Side-chain changes in a minibinder against an SIS domain-containing protein

The target was an SIS domain-containing protein from Bacteria candidate phyla.

Target sequence: MTGHTKNYFKTLKQSLSNLNLEQIEKFKKTLIETMSSGQTIFICGNGGSAATASHMTCDLGKTILGKKPRTKKNRARVISLNDNIPFMTAWGNDEGYKHIFSEQLRNLGVRGDLLVVITGSGNSDNILQAIKTAKSMGISVFGLLGFQGGIAREKISDYILVESDNYGIVEDVHGIINHLVTDYFKTLRVG

Starting binder: RDDRDDDDDEFDWLYRRFRRRRRSPDSRYRLRKLLAFLRSKSSRGGRLTDDEYIEAVYDFAFGNN

The predicted pose of the binder on its target:
């Protein structure tokens, strides 16, 4: 292994060992409470975190079913705010990029829904605007954060913080957390 | 627990959140049973694990009742 390769894996292992497991359990509880109440989970992020948002949406909407019967029961209502490209780009192009998530919440969200924000820096304007709008609508917010959590950490009470200043490691660990909760939910009893 | 009343125990908000799913005496009875279970496990020195909570809530909402 090269020196860089070895150090990257060392940093990744350290980031995993530093995770606050209570934050992960809170995430599981927040998700199950939202799904069980029949409410909607909205997910959003920028760049690689947009891909993670779409991936998590697929996993919560489909993958957790495992071999369960294909019925209306046991279905999460989950929407990625990164997946309706025309909706996103109309806001971004016409009104400003900070609006691309928050304005979709205004159309789609209701009190008691959940917004999951995925952001390495915690400082992107469109994420901060989405948090602000969610709170004003009575939508709960859960963060998948990186670095030191940025402004987002200060504005939300519930999050998982990946303590690393490497975007690649932060995004990898966010993906690991997605698969961890997906794997767990697949084991929940087919009723 | 943003909608929690000051006098509520930690599960009263859960009842209020889930009560709209209850249209029959049987559904209301099952919700009361869920809350009694959660309260019983919690009062024994916090022995309610996160897994037990999640499984109970999932079973109430999606289980074969």
């Amino acid at each position: 292994m090269t020196g860089h390769t070895k150090n990257y894996f060392k940093t990744l292992k350290q980031s995993l060992s530093n995770l606050n497991l209570e934050q992960i359990e809170k995430f599981k509880k927040t998700l199950i409470e939202t799904m069980s109440s029949g409410q909607t989970i909205f997910i959003c992020g920028n760049g690689g975190s947009a891909a993670t948002a779409s991936h998590m949406t697929c996993d919560l909407g489909k993958t957790i079913l495992g071999k369960k019967p294909r019925t209306k029961k046991n279905r999460a209502r989950v929407i990625s705010l990164n997946d309706n490209i025309p909706f996103m780009t109309a806001w971004g192009n016409d009104e400003g990029y900070k609006h691309i998530f928050s304005e979709q919440l205004r159309n789609l969200g209701v009190r008691g829904d959940l917004l999951v924000v995925i952001t390495g820096s915690g400082n992107s304007d469109n994420i901060l605007q989405a948090i602000k709008t969610a709170k004003s609508m009575g939508i709960s917010v859960f963060g998948l954060l990186g670095f030191q959590g940025g402004i987002a950490r200060e504005k939300i009470s519930d999050y998982i913080l990946v303590e690393s200043d490497n975007y690649g490691i932060v995004e990898d660990v966010h993906g690991i957390i997605n698969h961890l909760v997906t794997d767990y939910f697949k084991t929940l009893r087919v009723g | 627990r943003d909608d929690r009343d000051d006098d509520d125990d930690e599960f009263d908000w859960l009842y209020r959140r889930f009560r709209r799913r209850r249209r029959s005496p049987d559904s209301r009875y099952r919700l009361r049973k869920l809350l009694a279970f959660l309260r019983s496990k919690s009062s024994r020195g916090g022995r309610l694990t996160d897994d037990e909570y999640i499984e109970a809530v999932y079973d109430f909402a999606f289980g074969n009742n």

All structures and outcomes reported here were computed rather than measured, and remain plausible but untested predictions.

1. The first variant made F18L in helix 1 and D50S in helix 3 of the starting binder, which had no reliable placement on the target. Predicted binding was stronger, and the variant became the incumbent. L18 rested against target S36 and S37, while S50 hydrogen-bonded to target E25. Removing a negative charge beside that glutamate may have helped, though neither change was tested alone.

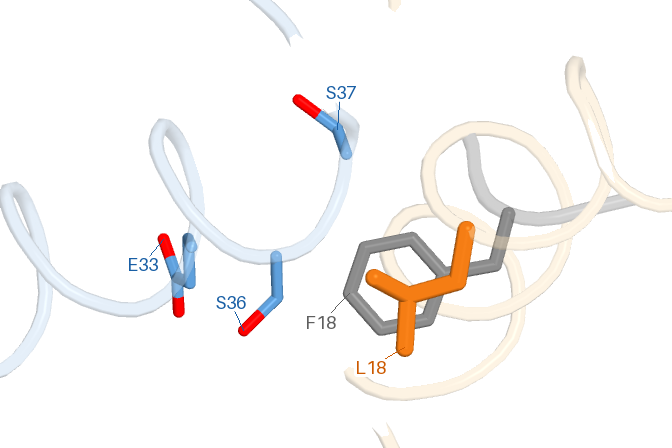
F18L near target E33, S36 and S37, with the old side chain gray, the new one orange and target residues blue. These views use one predicted model apiece and draw its polar contacts as dashes; some don't hold up in repeat predictions, and the text doesn't count them.

2. R20E replaced a helix 1 arginine that hydrogen-bonded to target Q39. The variant ranked far worse and could not be placed reliably. Charge reversal may have been responsible, since one lost hydrogen bond hardly explains so much.

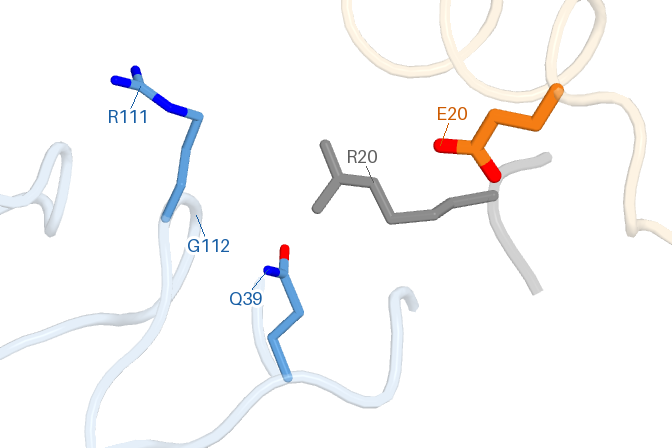
R20E near target Q39, R111 and G112.

3. R17N in helix 1 accompanied Y58M and A61V in helix 3. R17 had hydrogen-bonded to target T34 and the G112 backbone, Y58 had lain against target I32, L188 and R189, and A61 had touched target S36. The combination was predicted to be severely damaging, and no dependable complex emerged. Shorter reach at 17, loss of the ring at 58 or crowding at 61 could each have contributed.

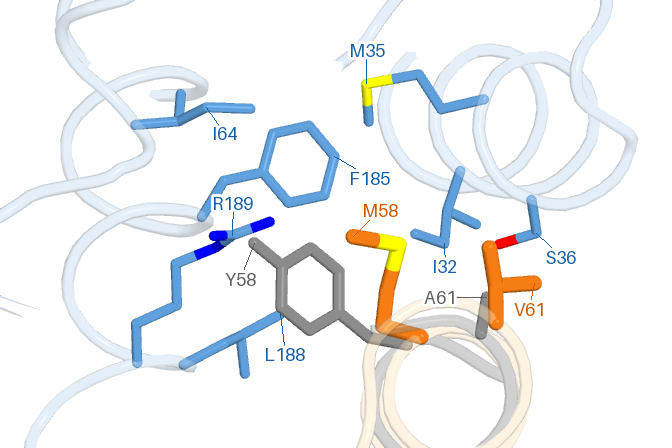
Y58M and A61V near target I32, S36, L188 and R189.

4. E10H changed a helix 1 residue with no lasting target contact. In helix 3, E55R replaced a glutamate against target L188, and F62D a ring against target I32, M35, S36 and N74. This variant ranked better and was carried forward. H10 hydrogen-bonded to target E33, R55 to the L188 backbone, and D62 to N74 and, through its own backbone, K73. These polar links plausibly outweighed the lost aromatic packing. Binder R17 also gained a bond to the target E33 backbone while losing that to T34, and binder R20 released target Q39.

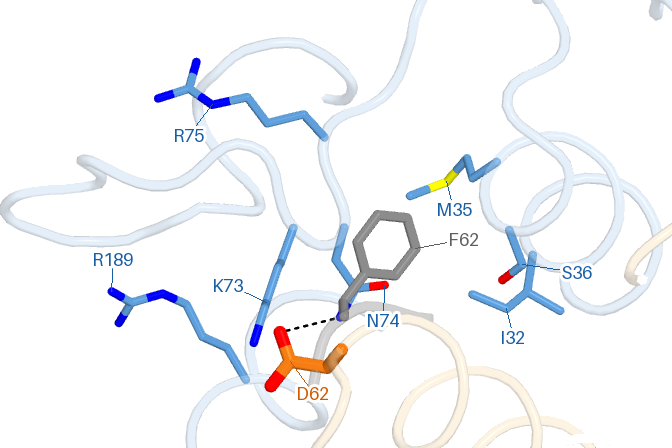
F62D near target I32, M35, S36, K73 and N74.

5. R22Y altered a loop residue that hydrogen-bonded to the backbone of target S36. The change was predicted to be advantageous and was kept. Y22 preserved that bond, while neighboring binder R21 gained bonds to the backbone of target M35 and S36. The benefit may therefore have been indirect, with tyrosine helping to position R21.

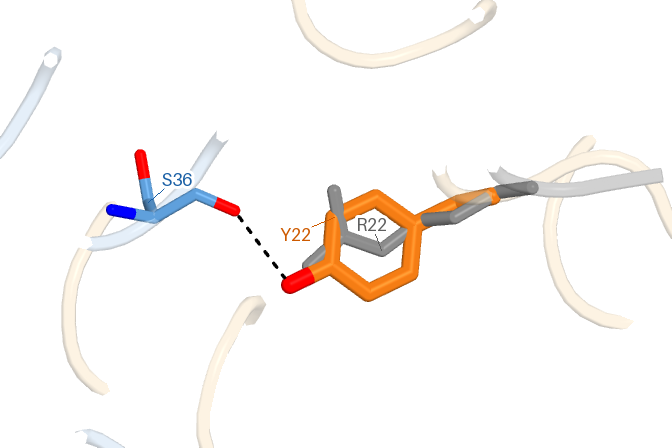
R22Y beside target S36.

6. R17E was paired with D51Q in helix 3. R17 had hydrogen-bonded to target S37 and the backbone of E33 and G112; D51 had bonded to target Y184 while lying near the like-charged E25. Predicted binding was much weaker, with no credible pose. Glutamate cannot donate hydrogen bonds to backbone carbonyls as arginine does, a likely cause, although D51Q may have contributed.

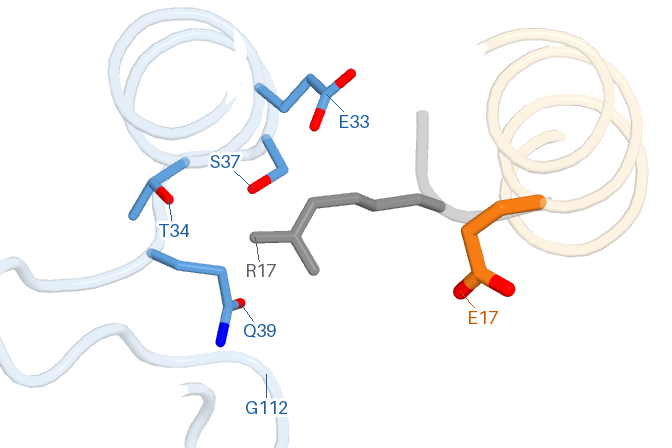
R17E near target E33, S37 and G112.

7. R21H, at the end of helix 1, came with the reversion Y22R. R21 had bonded to the backbone of target M35 and S36 and rested on S37 and G38, while Y22 had bonded to the S36 backbone. The pair ranked worse. R22 kept its bond, but H21 only grazed target S37 and Q39. Histidine probably lacked the necessary reach, and the reversion undid an earlier gain.

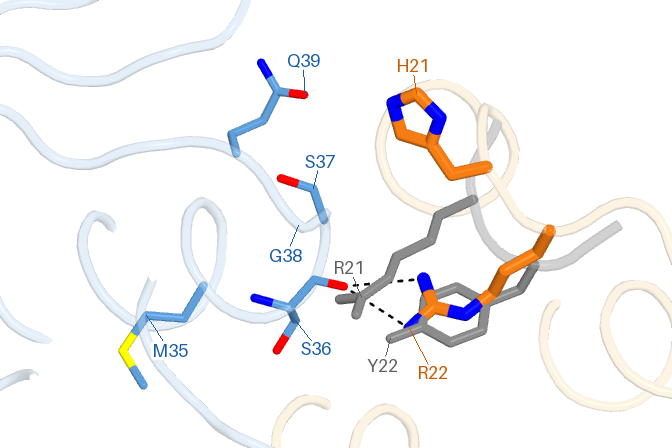
R21H and Y22R near target M35, S36, S37 and Q39.

8. R21M removed the same backbone-binding arginine, and Y58R replaced the ring lying among target I32, N74, L188 and R189. Together they were predicted to be highly damaging, leaving the binder's position uncertain. Methionine lacks arginine's hydrogen-bond donors, and a positive charge at 58 may have suited neither the hydrophobic patch nor target R189.

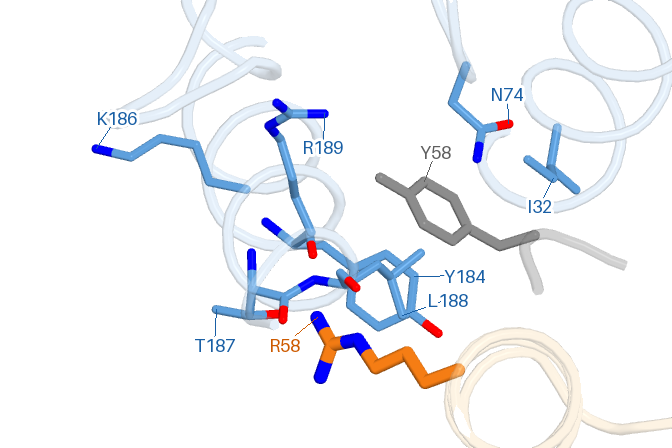
Y58R near target I32, N74, L188 and R189.

9. R21N shortened that arginine, while D62Y replaced the aspartate engaging target K73 and N74. Predicted binding was weaker. N21 merely rested on target S37. Y62 lay against target I32, M35, S36 and N74 and bonded to the M35 backbone, but binder Y58 lost contact with N74. The added packing apparently did not repay the lost polar links.

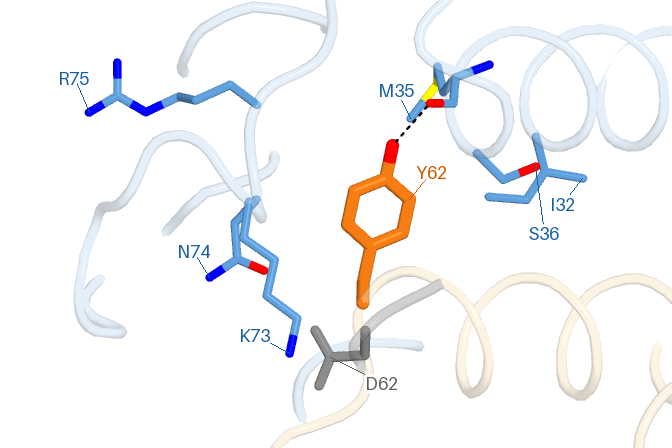
D62Y near target I32, M35, S36 and N74.

10. D2P, in the N-terminal loop, and F37Y, in helix 2, changed residues that made no persistent target contact. The variant ranked better and became the incumbent. Neither new residue engaged the target consistently, so the contacts did not explain the gain.

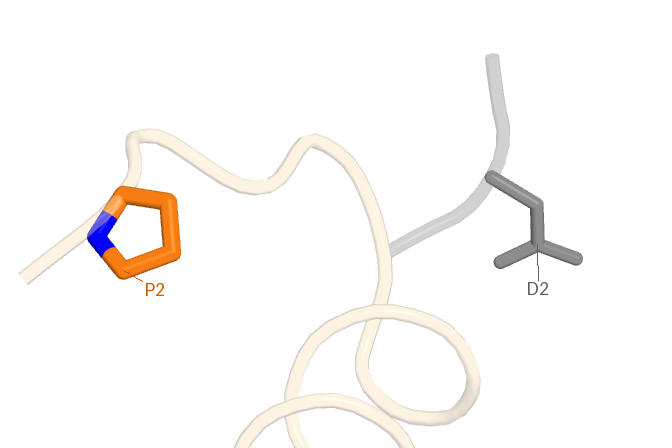
D2P, with no target residue close enough to be drawn.

11. R21N again removed the arginine bonded to the backbone of target M35 and S36, now alongside Y58K at the target I32 and L188 patch. The variant ranked far below the incumbent and had no trustworthy pose. Because a pose had survived R21N in variant 9, lysine at 58 was the likelier culprit, though the backgrounds differed.

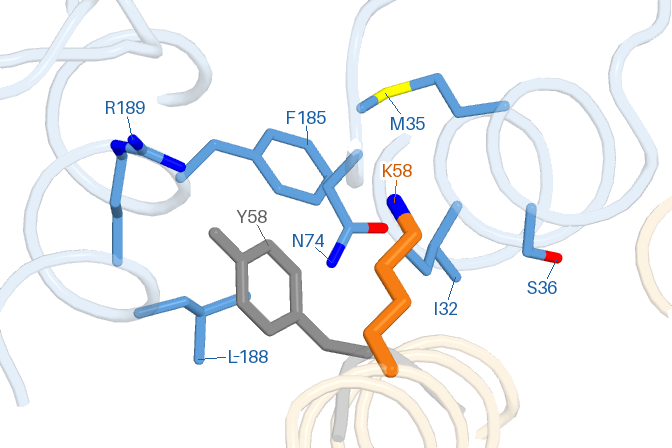
Y58K near target I32, N74, L188 and R189.

12. W13F reduced a helix 1 ring resting on target E33, Y22R reverted the loop residue bonded to target S36, and R55P replaced the arginine bonded to the target L188 backbone. Predicted binding was far weaker, and no reliable complex formed. Proline could have distorted helix 3 as well as removing that bond, but its effect was not isolated.

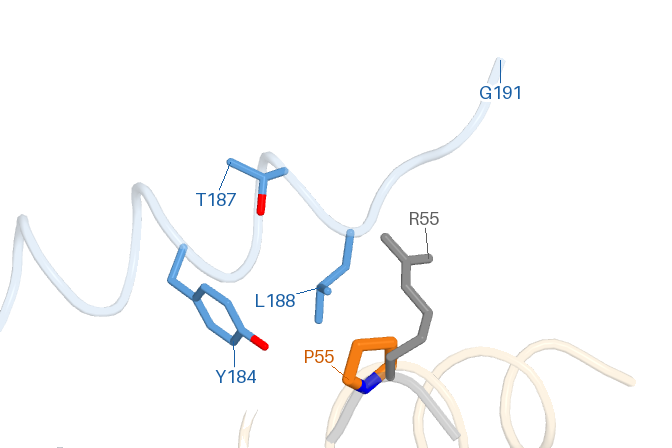
R55P near target Y184, T187, L188 and G191.

13. R1K changed the terminal arginine, which formed a salt bridge with target E33 near the like-charged K26, and Y58T shrank the ring contacting target I32, N74, L188 and R189. The pair was predicted to be damaging. K1 made no lasting contact, and T58 reached only L188. Binder D62 gained a salt bridge with target R189, which apparently could not offset these losses.

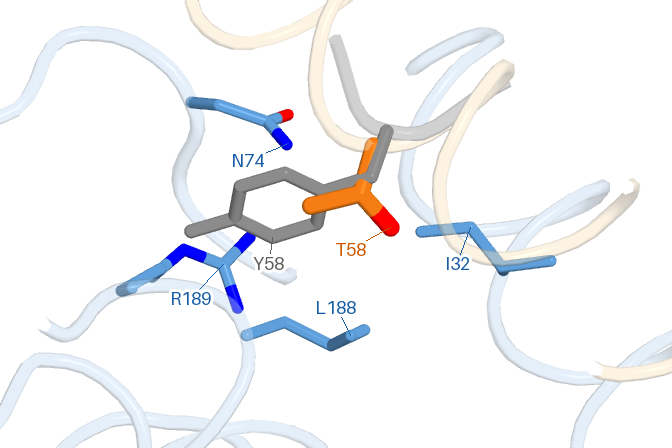
Y58T near target I32, N74, L188 and R189.

14. L14M replaced a helix 1 leucine that just brushed target E33, and V57T a helix 3 valine against target I32. The variant ranked much worse. The binder shifted, M14 made no stable contact, and binder H10 and W13 lost target E33, although binder R17 gained a salt bridge to it. T57 still touched I32, where its hydroxyl may have been poorly accommodated, but either change could have caused the shift.

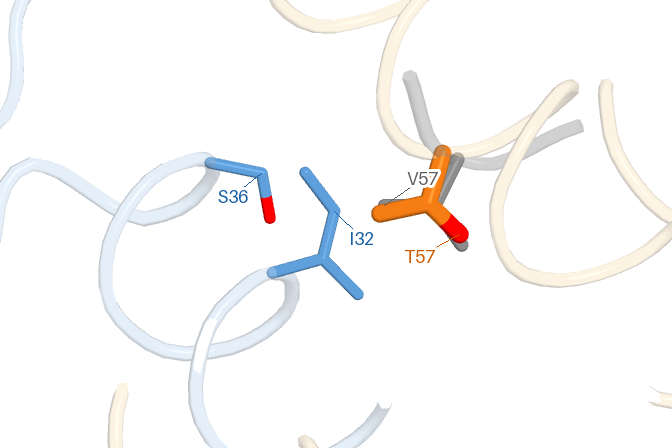
V57T near target I32 and S36.

15. L18N, R21L and I54Y were combined. L18 had rested on target S36 and S37, R21 had bonded to the backbone of target M35 and S36, and I54, in helix 3, had nestled among target K28, K29, I32 and Y184. Predicted binding was much weaker, with no convincing placement. Lost packing at 18, lost hydrogen bonds at 21 and excess bulk at 54 were all possible causes.

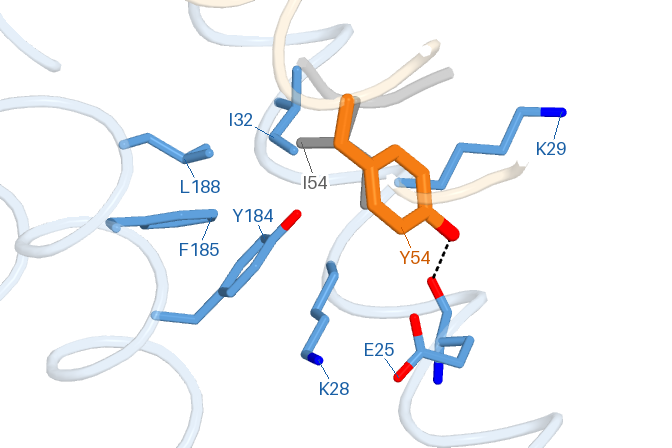
I54Y near target K28, K29, I32 and Y184.

The best design was variant 10, which carried D2P, E10H, F18L, R22Y, F37Y, D50S, E55R and F62D. It ranked far better than the start, and its interface was predicted with confidence.

Final binder: RPDRDDDDDHFDWLYRRLRRRYRSPDSRYRLRKLLAYLRSKSSRGGRLTSDEYIRAVYDFADGNN

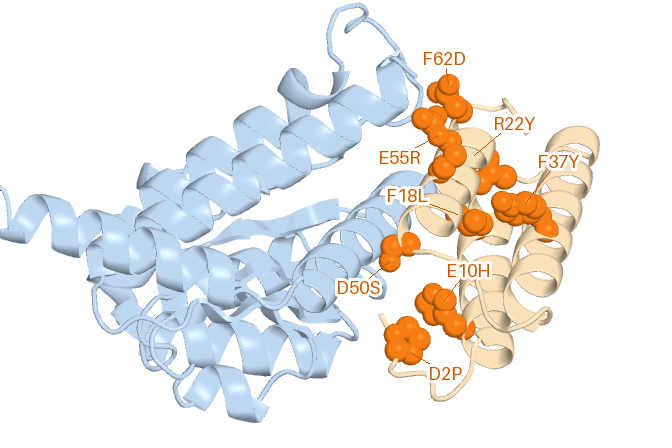
The final complex, with the target pale blue, the binder pale orange and side chains differing from the start as orange spheres.

The predictions favored a binder that gripped the target helix spanning E25 to S37 between two helices of its own. On binder helix 3, they favored compact hydrophobic residues at 54 and 57 against target I32, a small residue at 61, and tyrosine at 58 spanning target I32 and L188. Polar residues bordered this core: binder S50 near target E25 and K29, R55 at the target L188 backbone, and D62 at target K73 and N74.

On binder helix 1, they favored long hydrogen-bond donors, arginines at 17 and 21, reaching the target backbone around E33 to S36. Binder L18 and Y22 lay beside target S36, and binder H10 and W13 met target E33.

The predictions disfavored replacing R17, R21 or Y58, an acidic residue at 20, proline in helix 3, and added bulk or polarity in the hydrophobic core. Only R22Y and R20E were tested alone, so the other preferences remain inferences from grouped changes.